Researcher: A tryptophan sits on a strand at this site, among hydrophobic and acidic neighbours. The target is an Activator of Hsp90 ATPase homologue 1/2-like C-terminal domain-containing protein from Actinomycetes.

Its sequence is: MTELLITRDLAFPVERVWRAFTDPSALAAWFWPQRFAPTAEADVRVGGRYRIDGPAVGMAVSGEYRTVDPPRLLVFTWQWDGENESTLVTIALTPAQDGTQLTLRHEAFDSEEARDEHDQGWRDCLDRLPGWLDG

The starting 89-residue minibinder is: HLSKEERKKLRHLALKIEVMKLVDAEIAKMAEERPSGAEQLARLKKIFEDFARETPMDDDDKAHFEKFARKFMMSYHRYLEKVEAAEAR

Folding the sequences together gives this model.
């Protein structure tokens, strides 16, 4: 099994970063490119499910929350519609003097190719986050 | 005699080759027509959806094909972002 790890320093309070990952309206606004016409649903509790849909490109991802420890730890499964692979995402938020350190781990990929594709996707995604947090 | 795994890989490759003939033809048309990025994505999405509906596939073939389609659509979106950034300069 392979995995990826990404760390970001964000100049925003931990509670605001937490909301970016847990509020469906926030997820629909920043997580995927707006050209995908994204929508999101999230029942943020252990055993609850989320779904992010990009109907303009015909893709969707969904999963189940395994850990919800606000405002610092979110763990959820990740499976693309129509595909067999299920993987696991961990988002850890640590308050820092001038903001928040975000650590993202995505693991249980079937291949290094899948891992590398998701690494690029997460980096593109996280590059959008500060813009949303600022506005 | 090809193994079961080798036959599966050849089937997956054949599906990719066939759909890409349609995709490449549409991309060539769009290079001349110059529709919006949104319309380009809509046209390509339809090609993948129609191909999947019209082509016999078992469950494994379908899952593999949908993964290929998702990866292609994401890659094409990135291409559109690069083109739009270059035009904005």

Modeller: All structures and binding outcomes here are computed predictions, not measurements. Each variant changes the binder and is compared with the parent sequence, the best design up to that point.

Researcher: With phenylalanine in place of Leu41 and isoleucine in place of Glu81, is the binder stronger or weaker?

Modeller: Far weaker, by prediction. Leu41, on helix 2, rests against target Arg35 and Val57, while Glu81, on helix 3, grazes Arg35. The variant has no reliable placement, and neither change can be blamed alone.

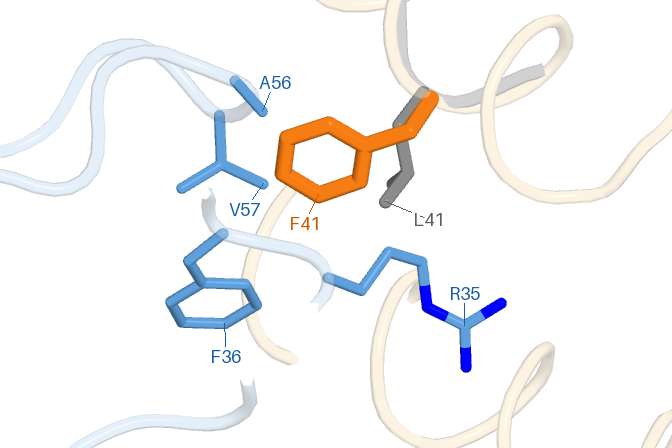
Phenylalanine (orange) in place of Leu41 (gray), overlaid on the parent's pose, with target Arg35, Phe36, Ala56 and Val57 (blue). Here and below, any dashes link polar atoms that lie close in one sampled model; some don't hold up in repeat predictions, and the text doesn't count them.

Researcher: Imagine only histidine in place of Lys67. How would affinity compare?

Modeller: Predicted affinity is lower. Both side chains lie against target Glu83 from helix 3, and histidine adds a hydrogen bond to it, so the contacts don't explain the decline. Losing positive charge beside an acid may matter.

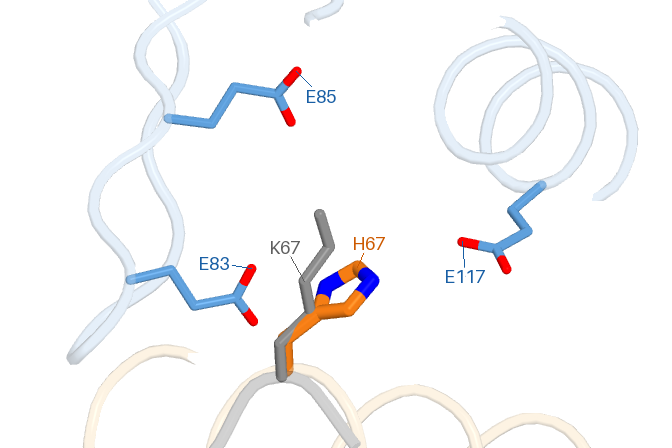
Histidine in place of Lys67, with target Glu83, Glu85 and Glu117.

Researcher: Would lysine in place of Leu41 and asparagine in place of Arg70 make the binder better?

Modeller: Probably not; it is predicted to be far worse. Arg70, on helix 3, lies against target Met59 and Trp80 and forms a salt bridge with Glu83. Asparagine is short and neutral, and lysine puts charge beside target Val57. Either could hurt, but the variant's position is uncertain.

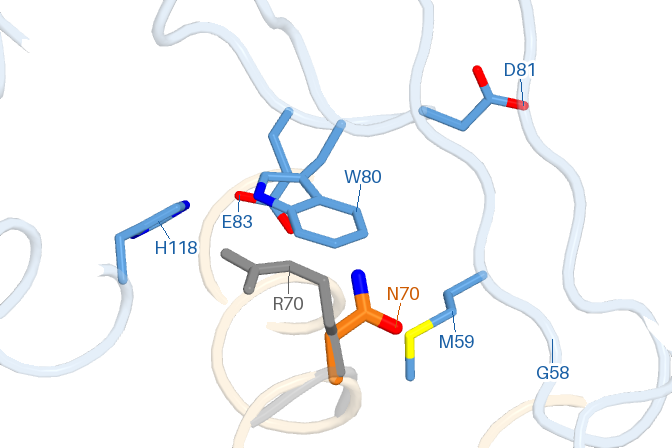
Asparagine in place of Arg70, overlaid on the parent's pose, with target Met59, Trp80 and Glu83.

Researcher: With glutamate in place of Lys16, would the binder lose grip?

Modeller: No, its predicted grip tightens, and this becomes the parent sequence. Neither residue at this helix 1 position touches the target steadily, so direct contacts offer no explanation.

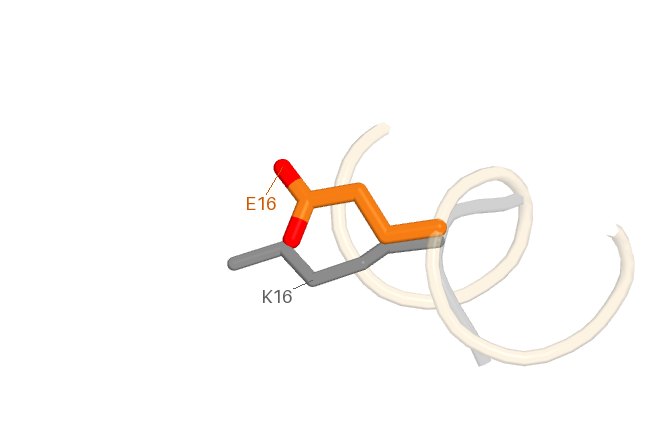
Glutamate in place of Lys16, with no target residue near enough to draw.

Researcher: Should I expect leucine in place of Met74 to boost binding?

Modeller: No, expect about the same binding, so the parent keeps Met74. Both side chains nestle against target Phe36 and Met59 from helix 3, suggesting that this patch accepts either similarly sized hydrophobic residue.

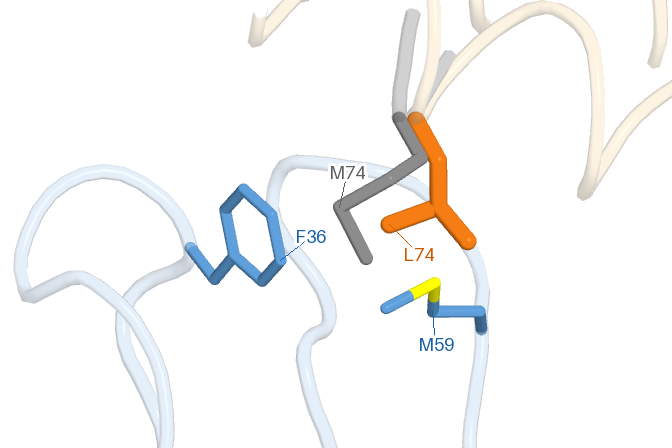
Leucine in place of Met74, with target Phe36 and Met59.

Researcher: Does methionine in place of Arg70 give a stronger binder or a weaker one?

Modeller: A much weaker one is predicted, with no dependable bound arrangement. In the current parent, Arg70 bridges to target Glu117 as well as Glu83 while covering Met59 and Trp80. Methionine cannot form salt bridges, so hydrophobic packing alone seems insufficient.

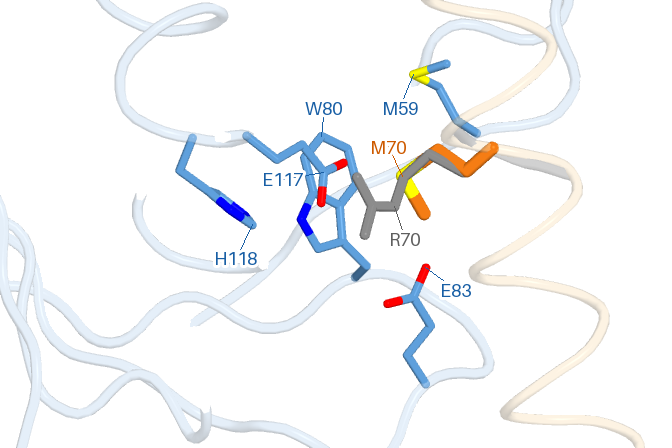
Methionine in place of Arg70, overlaid on the parent's pose, with target Met59, Trp80, Glu83 and Glu117.

Researcher: Suppose we have alanine in place of Leu41 and valine in place of Arg70. How does affinity compare?

Modeller: Computed affinity is far lower, and the binding geometry is unresolved. Alanine probably falls short of target Arg35 and Val57, while valine lacks arginine's reach and charge. Their effects aren't separated here.

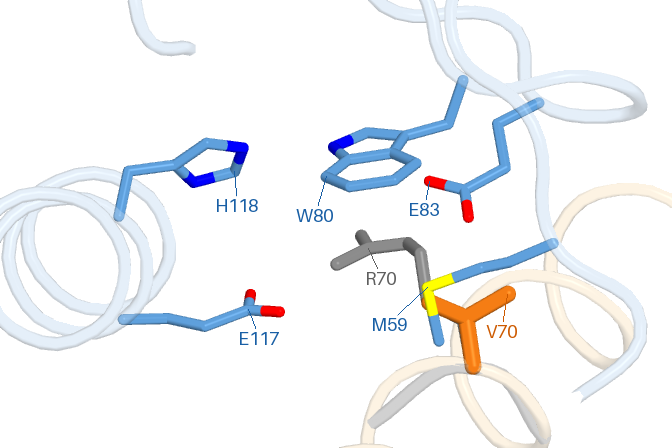
Valine in place of Arg70, overlaid on the parent's pose, with target Trp80, Glu83 and Glu117.

Researcher: Would tyrosine in place of Met73 and glutamate in place of Arg78 improve the binder?

Modeller: Probably not; the prediction is far worse. On the parent's helix 3, Met73 touches target Val57 and Arg78 pairs with target Asp124. Tyrosine might crowd the valine and glutamate might repel the aspartate, though there is no trustworthy structure to check.

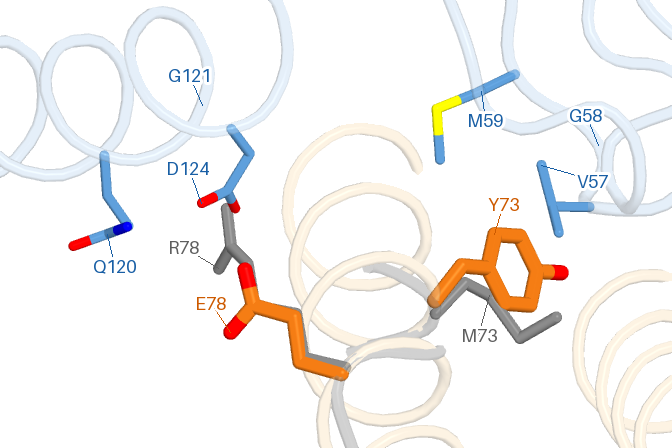
Tyrosine in place of Met73 and glutamate in place of Arg78, overlaid on the parent's pose, with target Val57 and Asp124.

Researcher: Would asparagine in place of Lys71 loosen the grip?

Modeller: No, the modelled grip stays about the same, and the parent stands. Lys71, on helix 3, leans on target Glu117. Asparagine keeps that contact and adds a hydrogen bond, but binder Arg70 loses its bridge to Glu117, perhaps cancelling the gain.

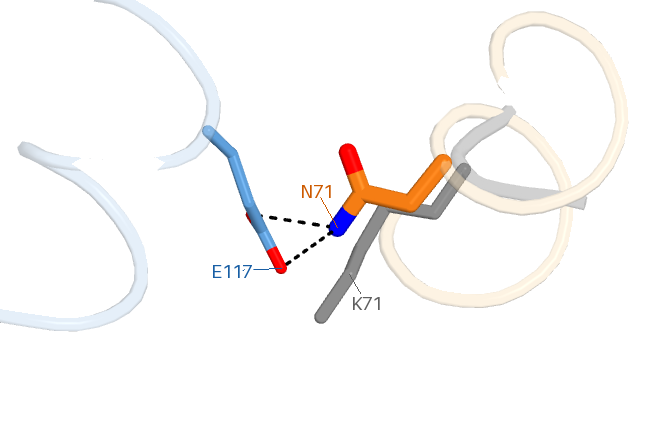
Asparagine in place of Lys71, with target Glu117.

Researcher: Should I expect a boost from alanine in place of Lys67 and isoleucine in place of Arg78?

Modeller: No, expect a steep decline. Alanine still touches target Glu83, but isoleucine gives up the salt bridge to target Asp124 and finds no steady contact. Target Glu117 also switches its bridge from binder Arg70 to Lys71. Removing two positive charges near acids is a plausible cause, though neither change is isolated.

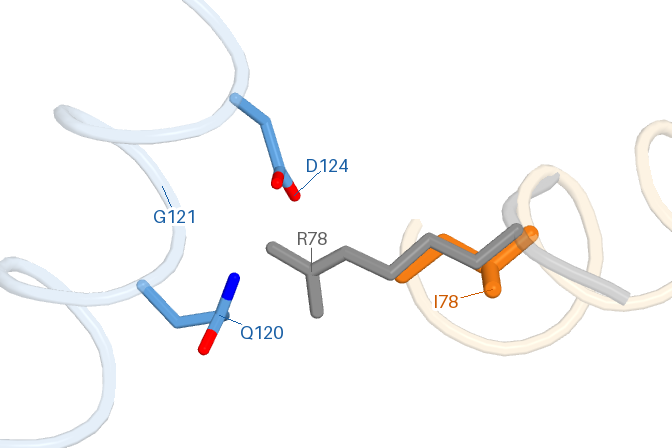
Isoleucine in place of Arg78, with target Gln120, Gly121 and Asp124.

Researcher: Which describes leucine in place of Lys45 with isoleucine in place of Arg70: stronger or weaker?

Modeller: Far weaker in the prediction, with no convincing placement. Lys45, on helix 2, hydrogen-bonds to the backbone of target Pro55 and lies along Val57 and Gly58. Leucine's side chain cannot make that bond, nor can isoleucine replace Arg70's salt bridges, so both may contribute.

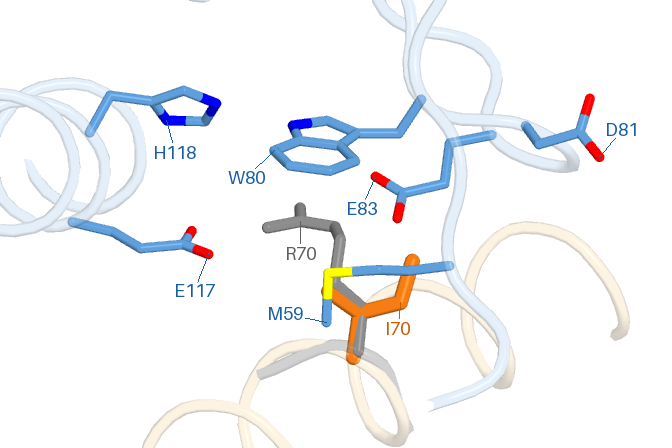
Isoleucine in place of Arg70, overlaid on the parent's pose, with target Trp80, Glu83 and Glu117.

Researcher: Picture aspartate in place of Arg70 and tyrosine in place of His77. What happens to affinity?

Modeller: It is predicted to fall sharply, leaving the new contacts uncertain. Aspartate could repel target Glu83 and Glu117. His77, on helix 3, sits against target Pro33 and Phe36, but this pair cannot tell us whether a larger ring fits there.

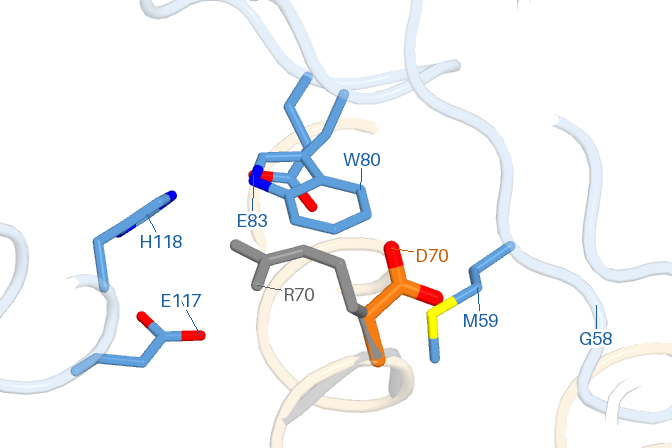
Aspartate in place of Arg70, overlaid on the parent's pose, with target Trp80, Glu83 and Glu117.

Researcher: Would serine in place of Ala63 and lysine in place of Arg70 help?

Modeller: Probably not; modelled binding is far worse, with no settled position. Ala63, on helix 3, only brushes the target's Gly82 to Asn84 loop. Lysine keeps the charge, so arginine's flat guanidinium group may matter beside target Trp80 and the acids, although serine could share the blame.

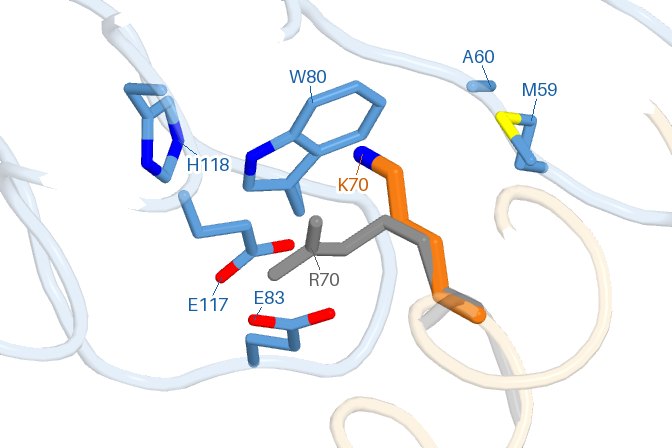
Lysine in place of Arg70, overlaid on the parent's pose, with target Met59, Trp80, Glu83 and Glu117.

Researcher: With tyrosine in place of Met74 and tryptophan in place of Glu81, would it lose grip?

Modeller: Yes, its predicted grip loosens greatly. Met74 fits against target Phe36 and Met59, and Glu81 skims target Arg35. Either bulky ring might crowd the interface, but the complex is too uncertain to say.

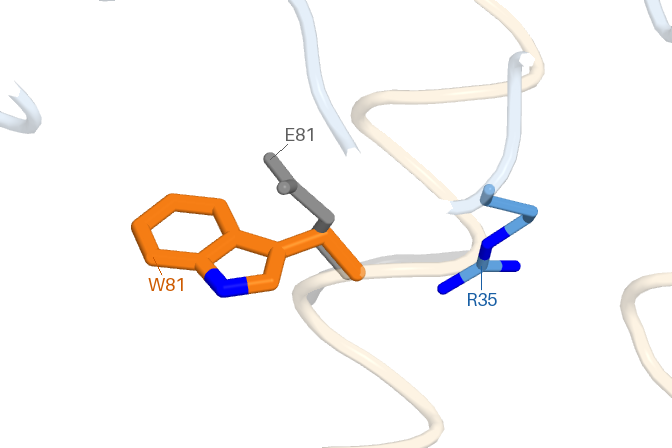
Tryptophan in place of Glu81, overlaid on the parent's pose, with target Arg35.

Researcher: Should lysine in place of Ile17 and valine in place of Lys71 boost binding?

Modeller: Yes, a boost is predicted, and both join Glu16 in the parent sequence. Position 17, on helix 1, has no lasting target contact before or after, and valine touches target Glu117 as lysine does. The contacts neither explain the gain nor show which change supplies it.

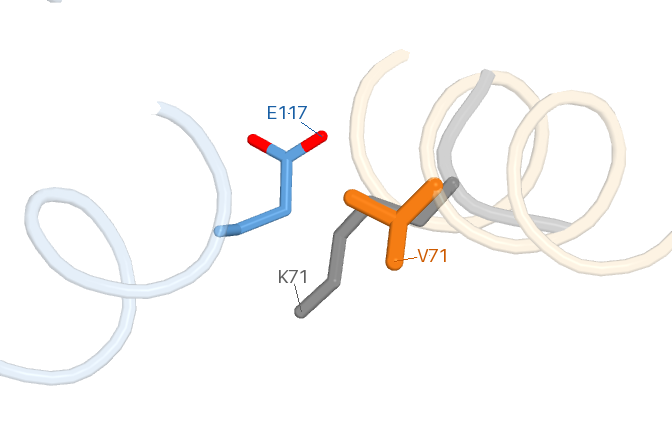
Valine in place of Lys71, with target Glu117.

Researcher: Is the variant with aspartate in place of Glu84 stronger or weaker?

Modeller: Weaker, as modelled. Both acids form a salt bridge from helix 3 to target Arg35. The shorter one may reach it less comfortably, but the contacts alone don't account for the loss.

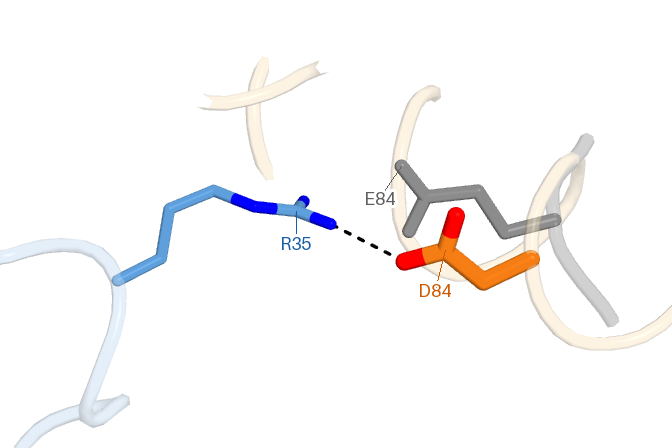
Aspartate in place of Glu84, with target Arg35.

Researcher: Imagine glutamate in place of Val71. How would affinity compare?

Modeller: Expected affinity is far lower. Glutamate still touches target Glu117, but brings negative charge close to it and to Glu113, making repulsion the likely cause. Binder Arg70 also loses its bridge to Glu117, and binder Arg78 its contact with target Gln120.

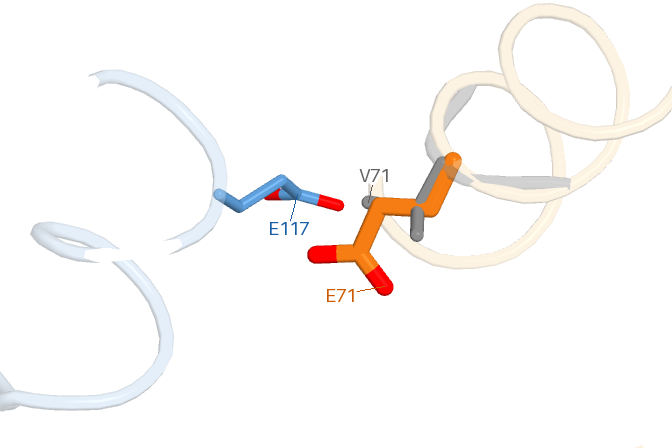
Glutamate in place of Val71, with target Glu117.

Researcher: Would glutamate in place of Gly37 and alanine in place of Glu66 make the binder better?

Modeller: Probably, yes; predicted binding improves, and both are kept. On helix 2, Gly37 hardly reaches target Arg35, whereas glutamate forms a salt bridge with it. Binder His77 now rests on Arg35 too. Ala66, on helix 3, keeps the contact with target Gly82 while removing a negative charge beside an acidic loop. Either change could be responsible.

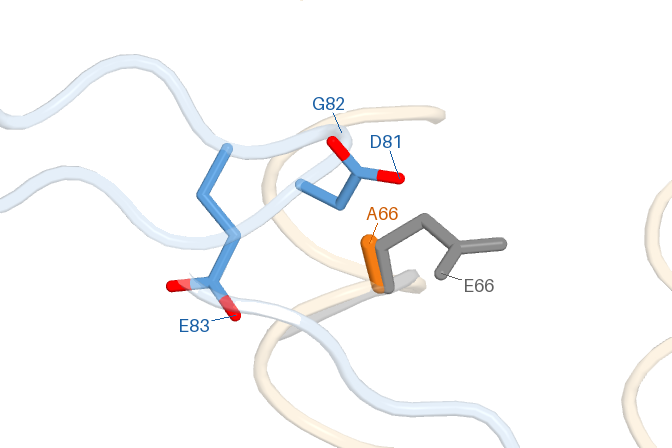
Alanine in place of Glu66, with target Asp81, Gly82 and Glu83.

Researcher: Which design comes out best overall?

Modeller: That one, carrying Glu16, Lys17, Glu37, Ala66 and Val71. It is predicted to bind far better than the start, with a confidently modelled interface.

Its sequence is: HLSKEERKKLRHLALEKEVMKLVDAEIAKMAEERPSEAEQLARLKKIFEDFARETPMDDDDKAHFAKFARVFMMSYHRYLEKVEAAEAR

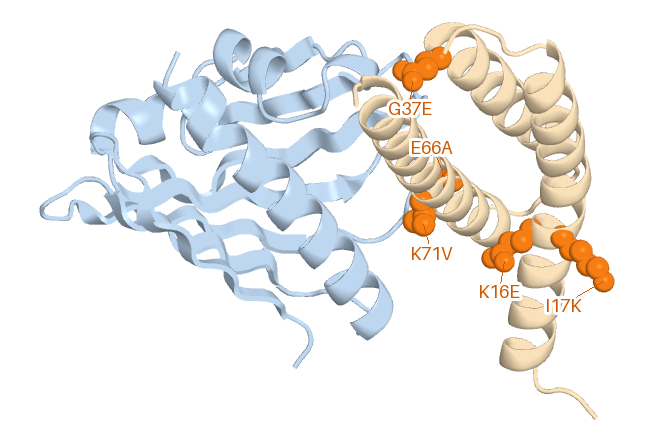
The final complex, with the target pale blue, the binder pale orange and side chains that differ from the start as orange spheres.

Researcher: What does this target want from a binder?

Modeller: The predictions favor arginine at binder position 70, lying against target Met59 and Trp80 and pairing with Glu83 and Glu117. Every variant replacing it fares far worse, though only methionine is tested alone. They also favor complementary charges elsewhere: Arg78 facing target Asp124, and Glu37 and Glu84 facing target Arg35, with glutamate preferred to aspartate at 84.

Between these, binder Leu41 and Met73 cover target Val57, methionine or leucine at 74 meets target Phe36 and Met59, His77 touches target Pro33, Arg35 and Phe36, and Lys45 bonds to the target's backbone. The evidence for positions 37, 41, 45, 73, 77 and 78 comes only from contacts and paired changes. Lysine is favored over histidine at 67, and glutamate over lysine at 16, away from the interface.

Position 71 accepts lysine, asparagine or valine, but the predictions argue against an acid there. More tentatively, they discourage removing the positive charge at 78 or introducing bulky aromatic rings at 41, 73, 74 and 81.